User: The target is the archaeal small ribosomal subunit protein eS6: MVSFKLVIGSKDGKCVQKEVQEPEAKTLLGKKIGDMISGDHLGFAGYEFQITGGSDYCGFPMRKDIEGFSRKKILAVEAIGLRKKAKGVRTRKTICGNTIHPKISQVNLKITKEGKEPIVAPPKTEEKK

The starting design is a 63-residue minibinder: GPPREMTKDDYMFYVNVAQSLMYNYEEELGDEEEIRRRARERLREQMREQGLERYVDRIIEVQ

Co-folded model of the target and the binder:
């Protein structure tokens, strides 16, 4: 069974996590980082999203610049010193390709068009029940 | 909020938040260092609210 946790980001940077399962989840299979998608098939009528990233079930991040859906080990060199280690040291990093597949666990969506119902709304005071 | 331990769910969530921020800044900015700096600042604000500020650099480094 295919399911994803959607990390949906608003314009102000607040994110909400929503889960989707089949059949809605299948609409994301094969999509790539940067693709525009309609929220109508995901249960978010009227919304449009852009896929901005994701991670697999082990937490390895997806990379836009890596084609495919397999994990890859890359040698990363941080020449600008953003790392705690010495400059120029190559570090092997495990990453995922840019394509969504069944072993992905989280998918990042950016709202590009607001829909009819709010996904991120001000809290409303209600009793638990 | 008060400092707390980052769970696996927190880690996976914030890894994705950071990706989204960097993706957006990459479209606006061409400089990787500035992209990371702005993403770090914005991520710090959100993680501070959850008591997870000390993990910000760990999340950014994964990217």
């Amino acid at each position: 069974m295919v399911s994803f946790k959607l990390v949906i980001g608003s314009k102000d940077g607040k994110c909400v996590q929503k889960e989707v399962q089949e059949p809605e989840a299948k609409t994301l299979l094969g999509k790539k980082i940067g693709d525009m998608i309609s929220g109508d098939h995901l249960g978010f009528a009227g919304y449009e999203f852009q896929i901005t990233g994701g991670s697999d079930y082990c937490g390895f991040p997806m990379r836009k610049d890596i084609e495919g859906f397999s994990r890859k080990k890359i040698l990363a060199v941080e020449a600008i010193g953003l790392r705690k280690k010495a400059k120029g040291v190559r570090t092997r990093k495990t990453i995922c390709g840019n394509t969504i597949h069944p072993k992905i666990s989280q998918v990042n969506l950016k709202i590009t068009k607001e829909g009819k119902e709010p996904i991120v709304a001000p809290p409303k005071t209600e009793e638990k029940k | 909020g008060p400092p707390r331990e980052m769970t696996k769910d927190d880690y996976m969530f914030y890894v994705n938040v950071a990706q989204s921020l960097m993706y957006n800044y990459e479209e606006e900015l061409g400089d990787e260092e500035e992209i990371r700096r702005r993403a770090r600042e914005r991520l710090r604000e959100q993680m501070r609210e959850q008591g997870l500020e000390r993990y910000v650099d760990r999340i950014i480094e994964v990217q």

Where do they meet?

Model: The binder's first helix lies across target strands carrying Val7, Cys15, Thr52 and Asn108, while its second helix reaches target Asp12 and Ile80 in nearby loops. All structures here are computed models, and the binding outcomes are predictions drawn from them, not measurements.

User: Would the binder replacement Y23Q help or hurt the interaction?

Model: Neither, really, in the prediction. Binder Tyr23, in helix 1, rests against target Ile33, Gln50 and Thr52 and hydrogen-bonds to Gln50. Glutamine bonds to the Thr52 backbone instead, the pose shifts, and binder Asn24 loses target Lys110. The starting design remains the incumbent.

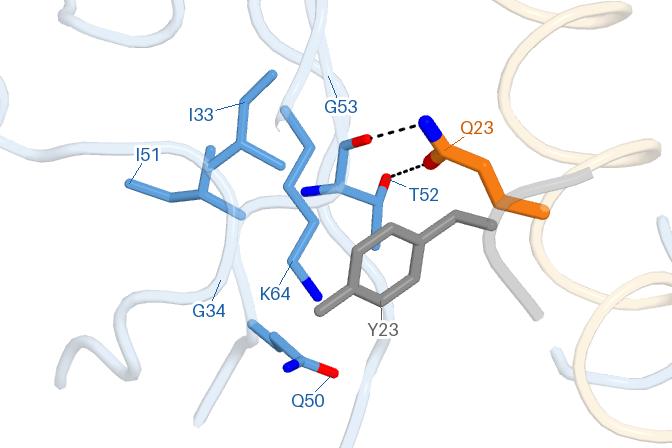
Y23Q is shown with the old side chain gray, the new one orange, and target residues including Ile33, Gln50 and Thr52 blue. These views use one predicted model apiece and draw its polar contacts as dashes; the discussion ignores those that don't recur across predictions.

User: Is N16W favourable for binding?

Model: No, it is predicted to be unfavourable. Binder Asn16, in helix 1, nestles against target Val7 and Gln106 and hydrogen-bonds to Ser55 and Asn108. The candidate has no reliable pose, perhaps because tryptophan is too bulky for this polar spot.

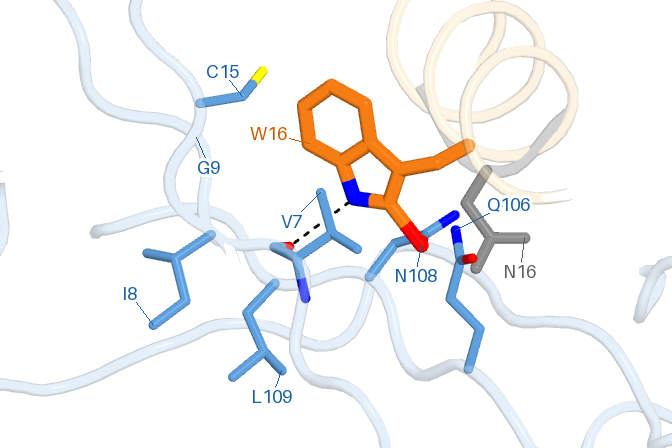
N16W appears beside target Val7, Gln106 and Asn108.

User: Is the effect of V15F on affinity enhancing, neutral or detrimental?

Model: Enhancing, as modelled. Binder Val15, in helix 1, only grazes target Pro61, whereas phenylalanine packs against it. Aromatic rings suit proline's flat face, which may outweigh the hydrogen bonds lost to target Gln50 and Lys110. This candidate becomes the incumbent.

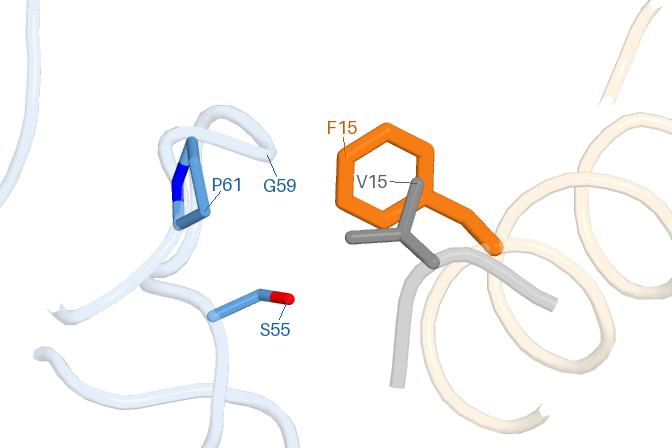
V15F is shown with target Ser55, Gly59 and Pro61.

User: Would N16D with Q46I help or hurt?

Model: Hurt badly, by prediction, leaving no dependable pose. Aspartate lacks binder Asn16's side-chain hydrogen-bond donor, and isoleucine cannot reproduce the bond from binder Gln46, in helix 2, to the target's Cys15 backbone. Either could be responsible.

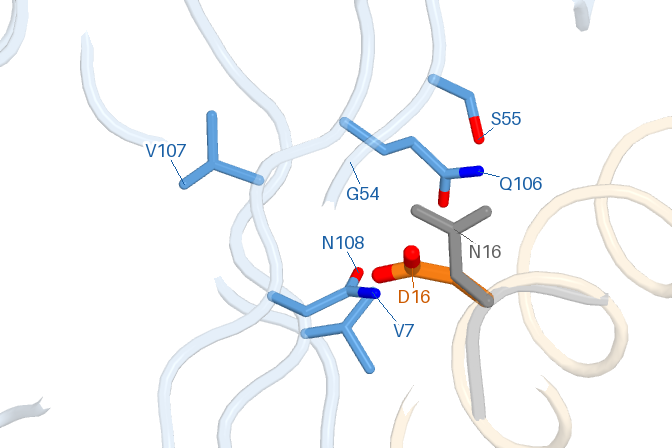
N16D is overlaid on the incumbent's pose near target Ser55 and Asn108.

User: Is F13Y with Q46M favourable?

Model: No, the prediction is strongly unfavourable, and the placement uncertain. Binder Phe13, in helix 1, covers target Val7, Cys15, Val16 and Gln17, where an added hydroxyl may fit poorly. Methionine also forfeits binder Gln46's hydrogen bond, so the cause is unresolved.

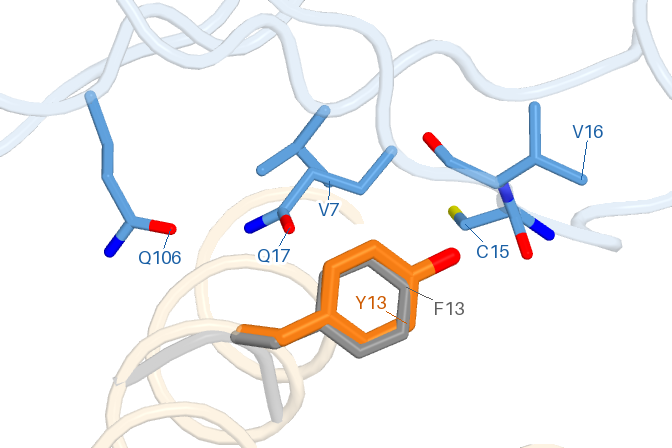
F13Y is overlaid on the incumbent's pose near target Val7, Cys15 and Gln17.

User: How would you classify S20L?

Model: Detrimental to predicted affinity. Binder Ser20, in helix 1, hydrogen-bonds to target Thr52. Leucine instead touches target Val7, Gly9 and Asn108, and binder Glu27 gains a salt bridge to target Lys110. In this setting, those gains may not repay the lost bond.

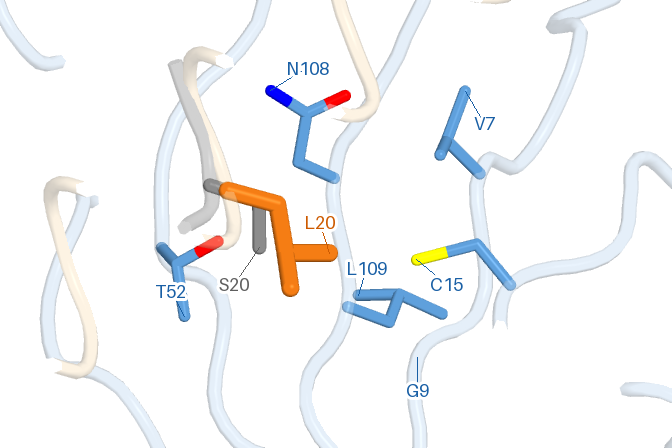
S20L appears among target Val7, Gly9, Thr52 and Asn108.

User: Would D9E, E26I and E49T together help or hurt?

Model: They are expected to hurt greatly, and no trustworthy pose emerges. Binder Asp9, in helix 1, forms a salt bridge with target Lys5 that a longer side chain might disturb. Binder Glu26 and Glu49 make little contact, but their replacements cannot be cleared of blame.

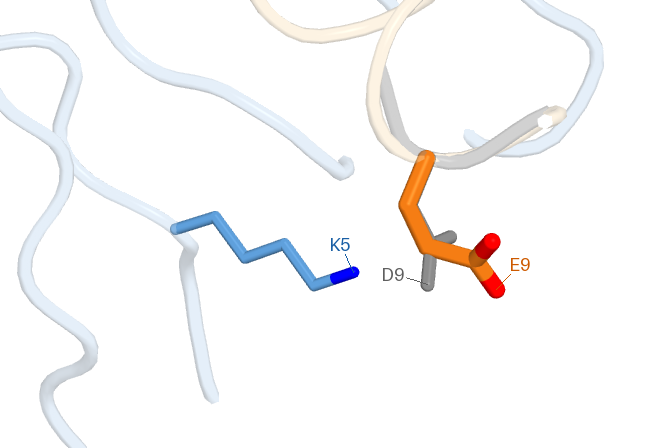
D9E is overlaid on the incumbent's pose beside target Lys5.

User: Is Q46E alone favourable?

Model: No, it is modelled as highly unfavourable, with no settled pose. Binder Gln46's amide can donate a hydrogen bond to the target's Cys15 backbone. Glutamate is similar in shape but charged and unable to donate, suggesting that the amide matters.

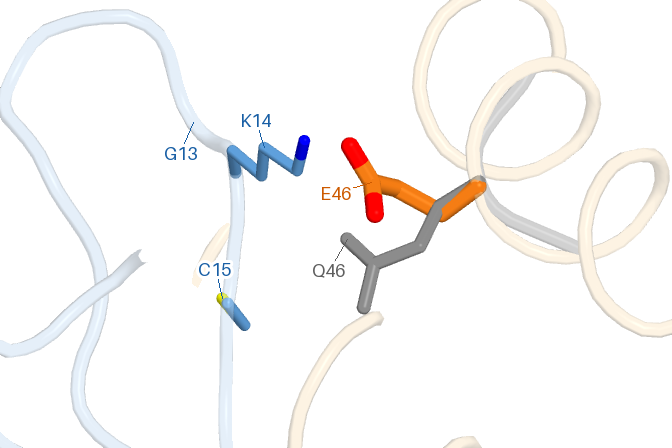
Q46E is overlaid on the incumbent's pose near target Gly13, Lys14 and Cys15.

User: Classify P3D with F15V.

Model: Detrimental, as computed. Binder position 3, in a loop, has no lasting target contact either way. Returning to valine gives up the packing on target Pro61, the likelier cause given the V15F result.

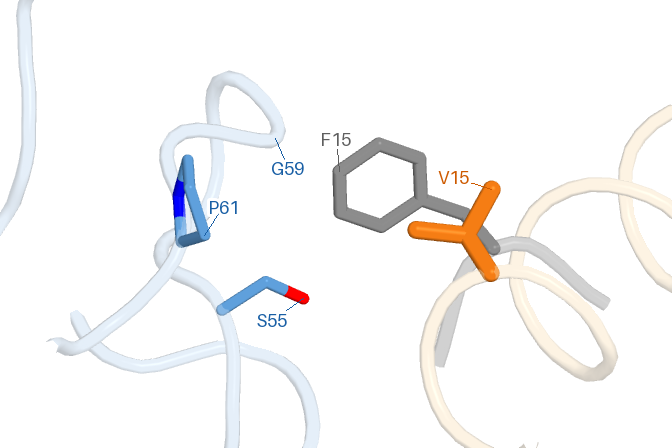
F15V is shown with target Gly59 and Pro61.

User: Would N16S, E26W and E49W help or hurt?

Model: Hurt severely, the prediction says, with no reliable placement. Serine may be too short to bridge target Ser55 and Asn108 as binder Asn16 does. The two bulky tryptophans, though at positions with little contact, could contribute too.

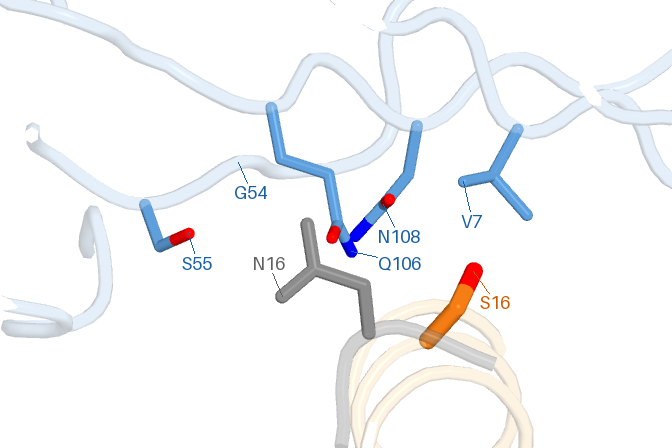
N16S appears beside target Ser55, Gln106 and Asn108.

User: Is Q19M with E32H favourable?

Model: Yes, it is predicted to be favourable, and becomes the incumbent. In helix 1, binder position 19 trades hydrogen bonds with target Gly54 and Asn108 for nonpolar contact with Pro61. In helix 2, position 32 moves from target Ala79 and Ile80 to Glu78 and Ala79. Binder Phe15, Met22 and Arg36 also gain target Leu82. Broader packing may explain the improvement, though neither replacement is isolated.

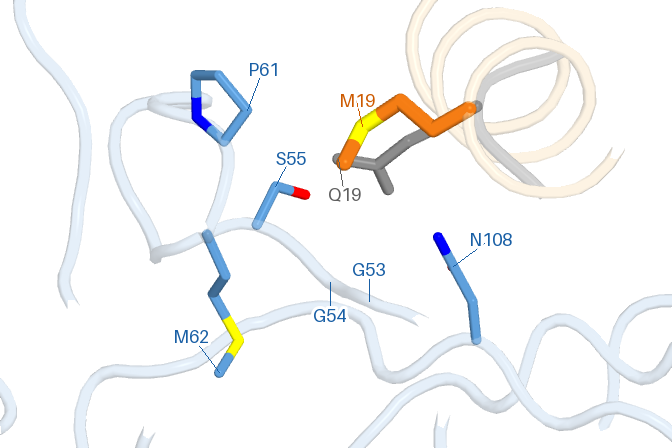
Q19M is shown with target Gly54, Pro61 and Asn108.

User: How does F13Q with E33M affect affinity?

Model: The computed effect is sharply detrimental, and the pose is uncertain. Glutamine removes the ring lying on target Val7 and Cys15, while methionine cannot keep binder Glu33's salt bridge from helix 2 to target Lys84. Both losses could matter.

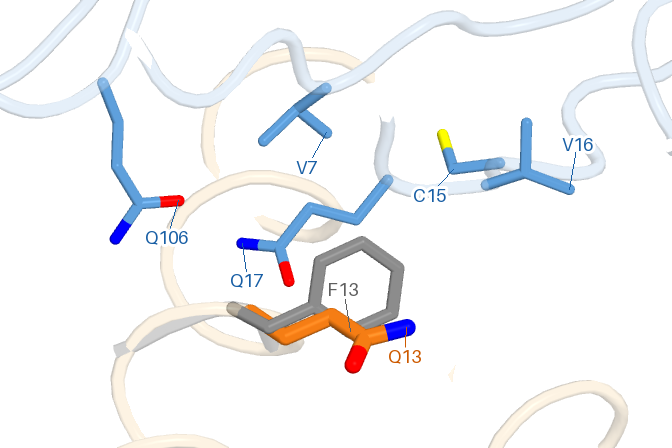
F13Q is overlaid on the incumbent's pose near target Val7, Cys15 and Val16.

User: Would E61D with V62A help or hurt?

Model: Neither, as modelled, so the incumbent stays. In the binder's tail, Asp61 gains a salt bridge to target Arg83, and position 62 still makes no steady contact. Several contacts with target Leu82 disappear, possibly cancelling the gain.

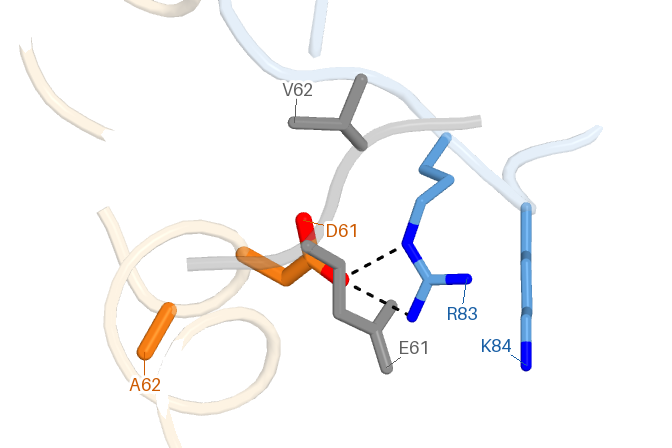
E61D and V62A appear with target Arg83 and Lys84.

User: Are K8R, S20L and N24I favourable together?

Model: Yes, strongly favourable in the prediction, giving a new incumbent. All lie in helix 1. Binder Arg8 merely brushes target Cys58. Binder Leu20 fits among target Val7, Ile8, Cys15, Thr52 and Asn108 through Lys110, and binder Ile24 keeps target Lys110 while adding Lys11. Elsewhere, packing on target Leu82 gives way to Ile80.

Unlike in the earlier S20L candidate, binder Ser20 has already lost its bond to target Thr52, so leucine may cost less here. Its companions may also help it fit.

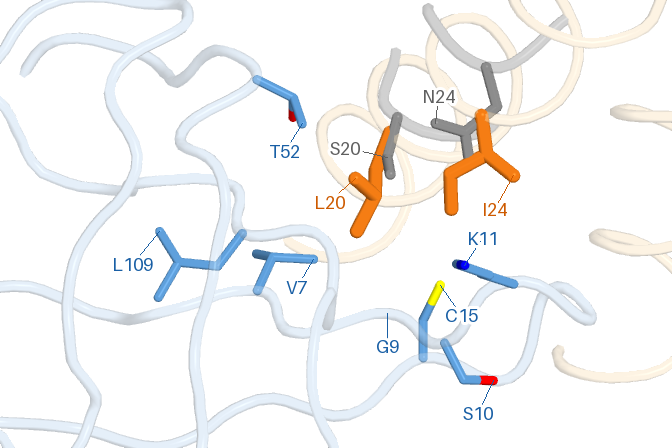
S20L and N24I are shown with target Val7, Lys11, Cys15 and Thr52.

User: Classify E27N, R36E and I59L together.

Model: Detrimental to expected affinity. Neutral asparagine loses binder Glu27's salt bridge from helix 1 to target Lys110. Binder Glu36 lies against target Leu82, which binder Leu59, in helix 3, only skims, and binder His32 loses its hydrogen bond to target Glu78. The lost polar contacts are plausible causes.

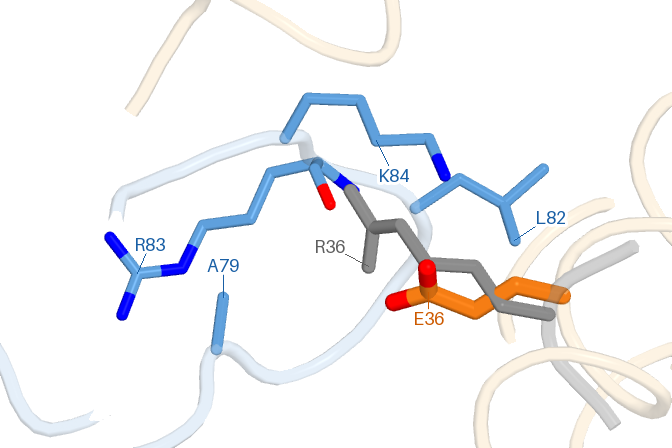
R36E appears near target Ala79 and Leu82.

User: Would I35A with E61D help or hurt?

Model: Help, by prediction, and this candidate becomes the incumbent. Binder Asp61 hydrogen-bonds to the backbone of target Lys84, which glutamate hardly touches, although binder Asp9 loses its salt bridge to target Lys5. Binder position 35, in helix 2, has no steady target contact either way. Since E61D with V62A is neutral, contacts alone cannot assign the credit.

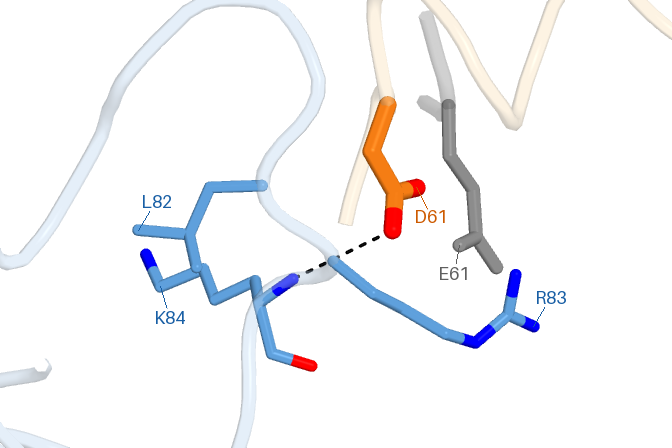
E61D is shown with target Leu82, Arg83 and Lys84.

User: Is N16Q with A18L favourable?

Model: No, it is computed to be unfavourable. Binder Gln16 still bonds to target Asn108 but swaps Ser55 for the Gly54 backbone. Nearby, binder Leu18 loses alanine's contact with target Ile80. The pose shifts, costing binder Phe15 and Met19 some packing, perhaps because the larger side chains displace the helix.

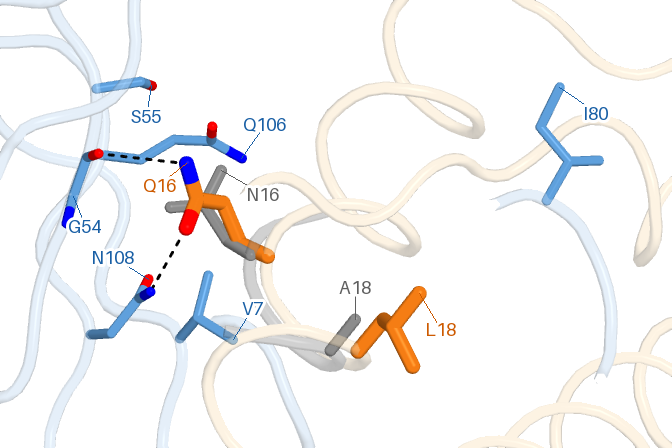
N16Q and A18L appear with target Gly54, Ser55, Ile80 and Asn108.

User: Which design is best overall?

Model: The incumbent, carrying K8R, V15F, Q19M, S20L, N24I, E32H, I35A and E61D, is predicted to bind far better than the start, with a confidently modelled interface: GPPREMTRDDYMFYFNVAMLLMYIYEEELGDHEEARRRARERLREQMREQGLERYVDRIIDVQ

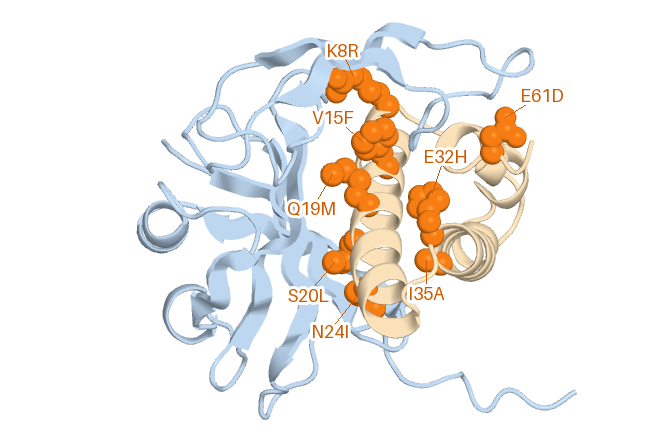
The final complex shows the target in pale blue, the binder in pale orange, and the changed side chains as orange spheres.

User: What does this target want from a binder?

Model: The predictions favour a largely nonpolar first helix around a precise polar anchor, binder Asn16, bonded to target Ser55 and Asn108. They favour aromatic rings at binder 13 and 15, against target Val7 and Pro61 respectively, and, in combination, hydrophobic Met19, Leu20 and Ile24. Around these, binder Gln46 offers an amide to the target's Cys15 backbone, binder Glu27 pairs with target Lys110, and binder Asp61 reaches the target's Lys84 backbone.

They disfavour tryptophan at binder 16, glutamate at 46 and valine at 15. Every candidate altering binder Phe13, Asn16 or Gln46 fares worse, though most carry other replacements too. Leucine at 20 is favoured only in a suitable setting, so added hydrophobic contact is no guarantee of better predicted binding.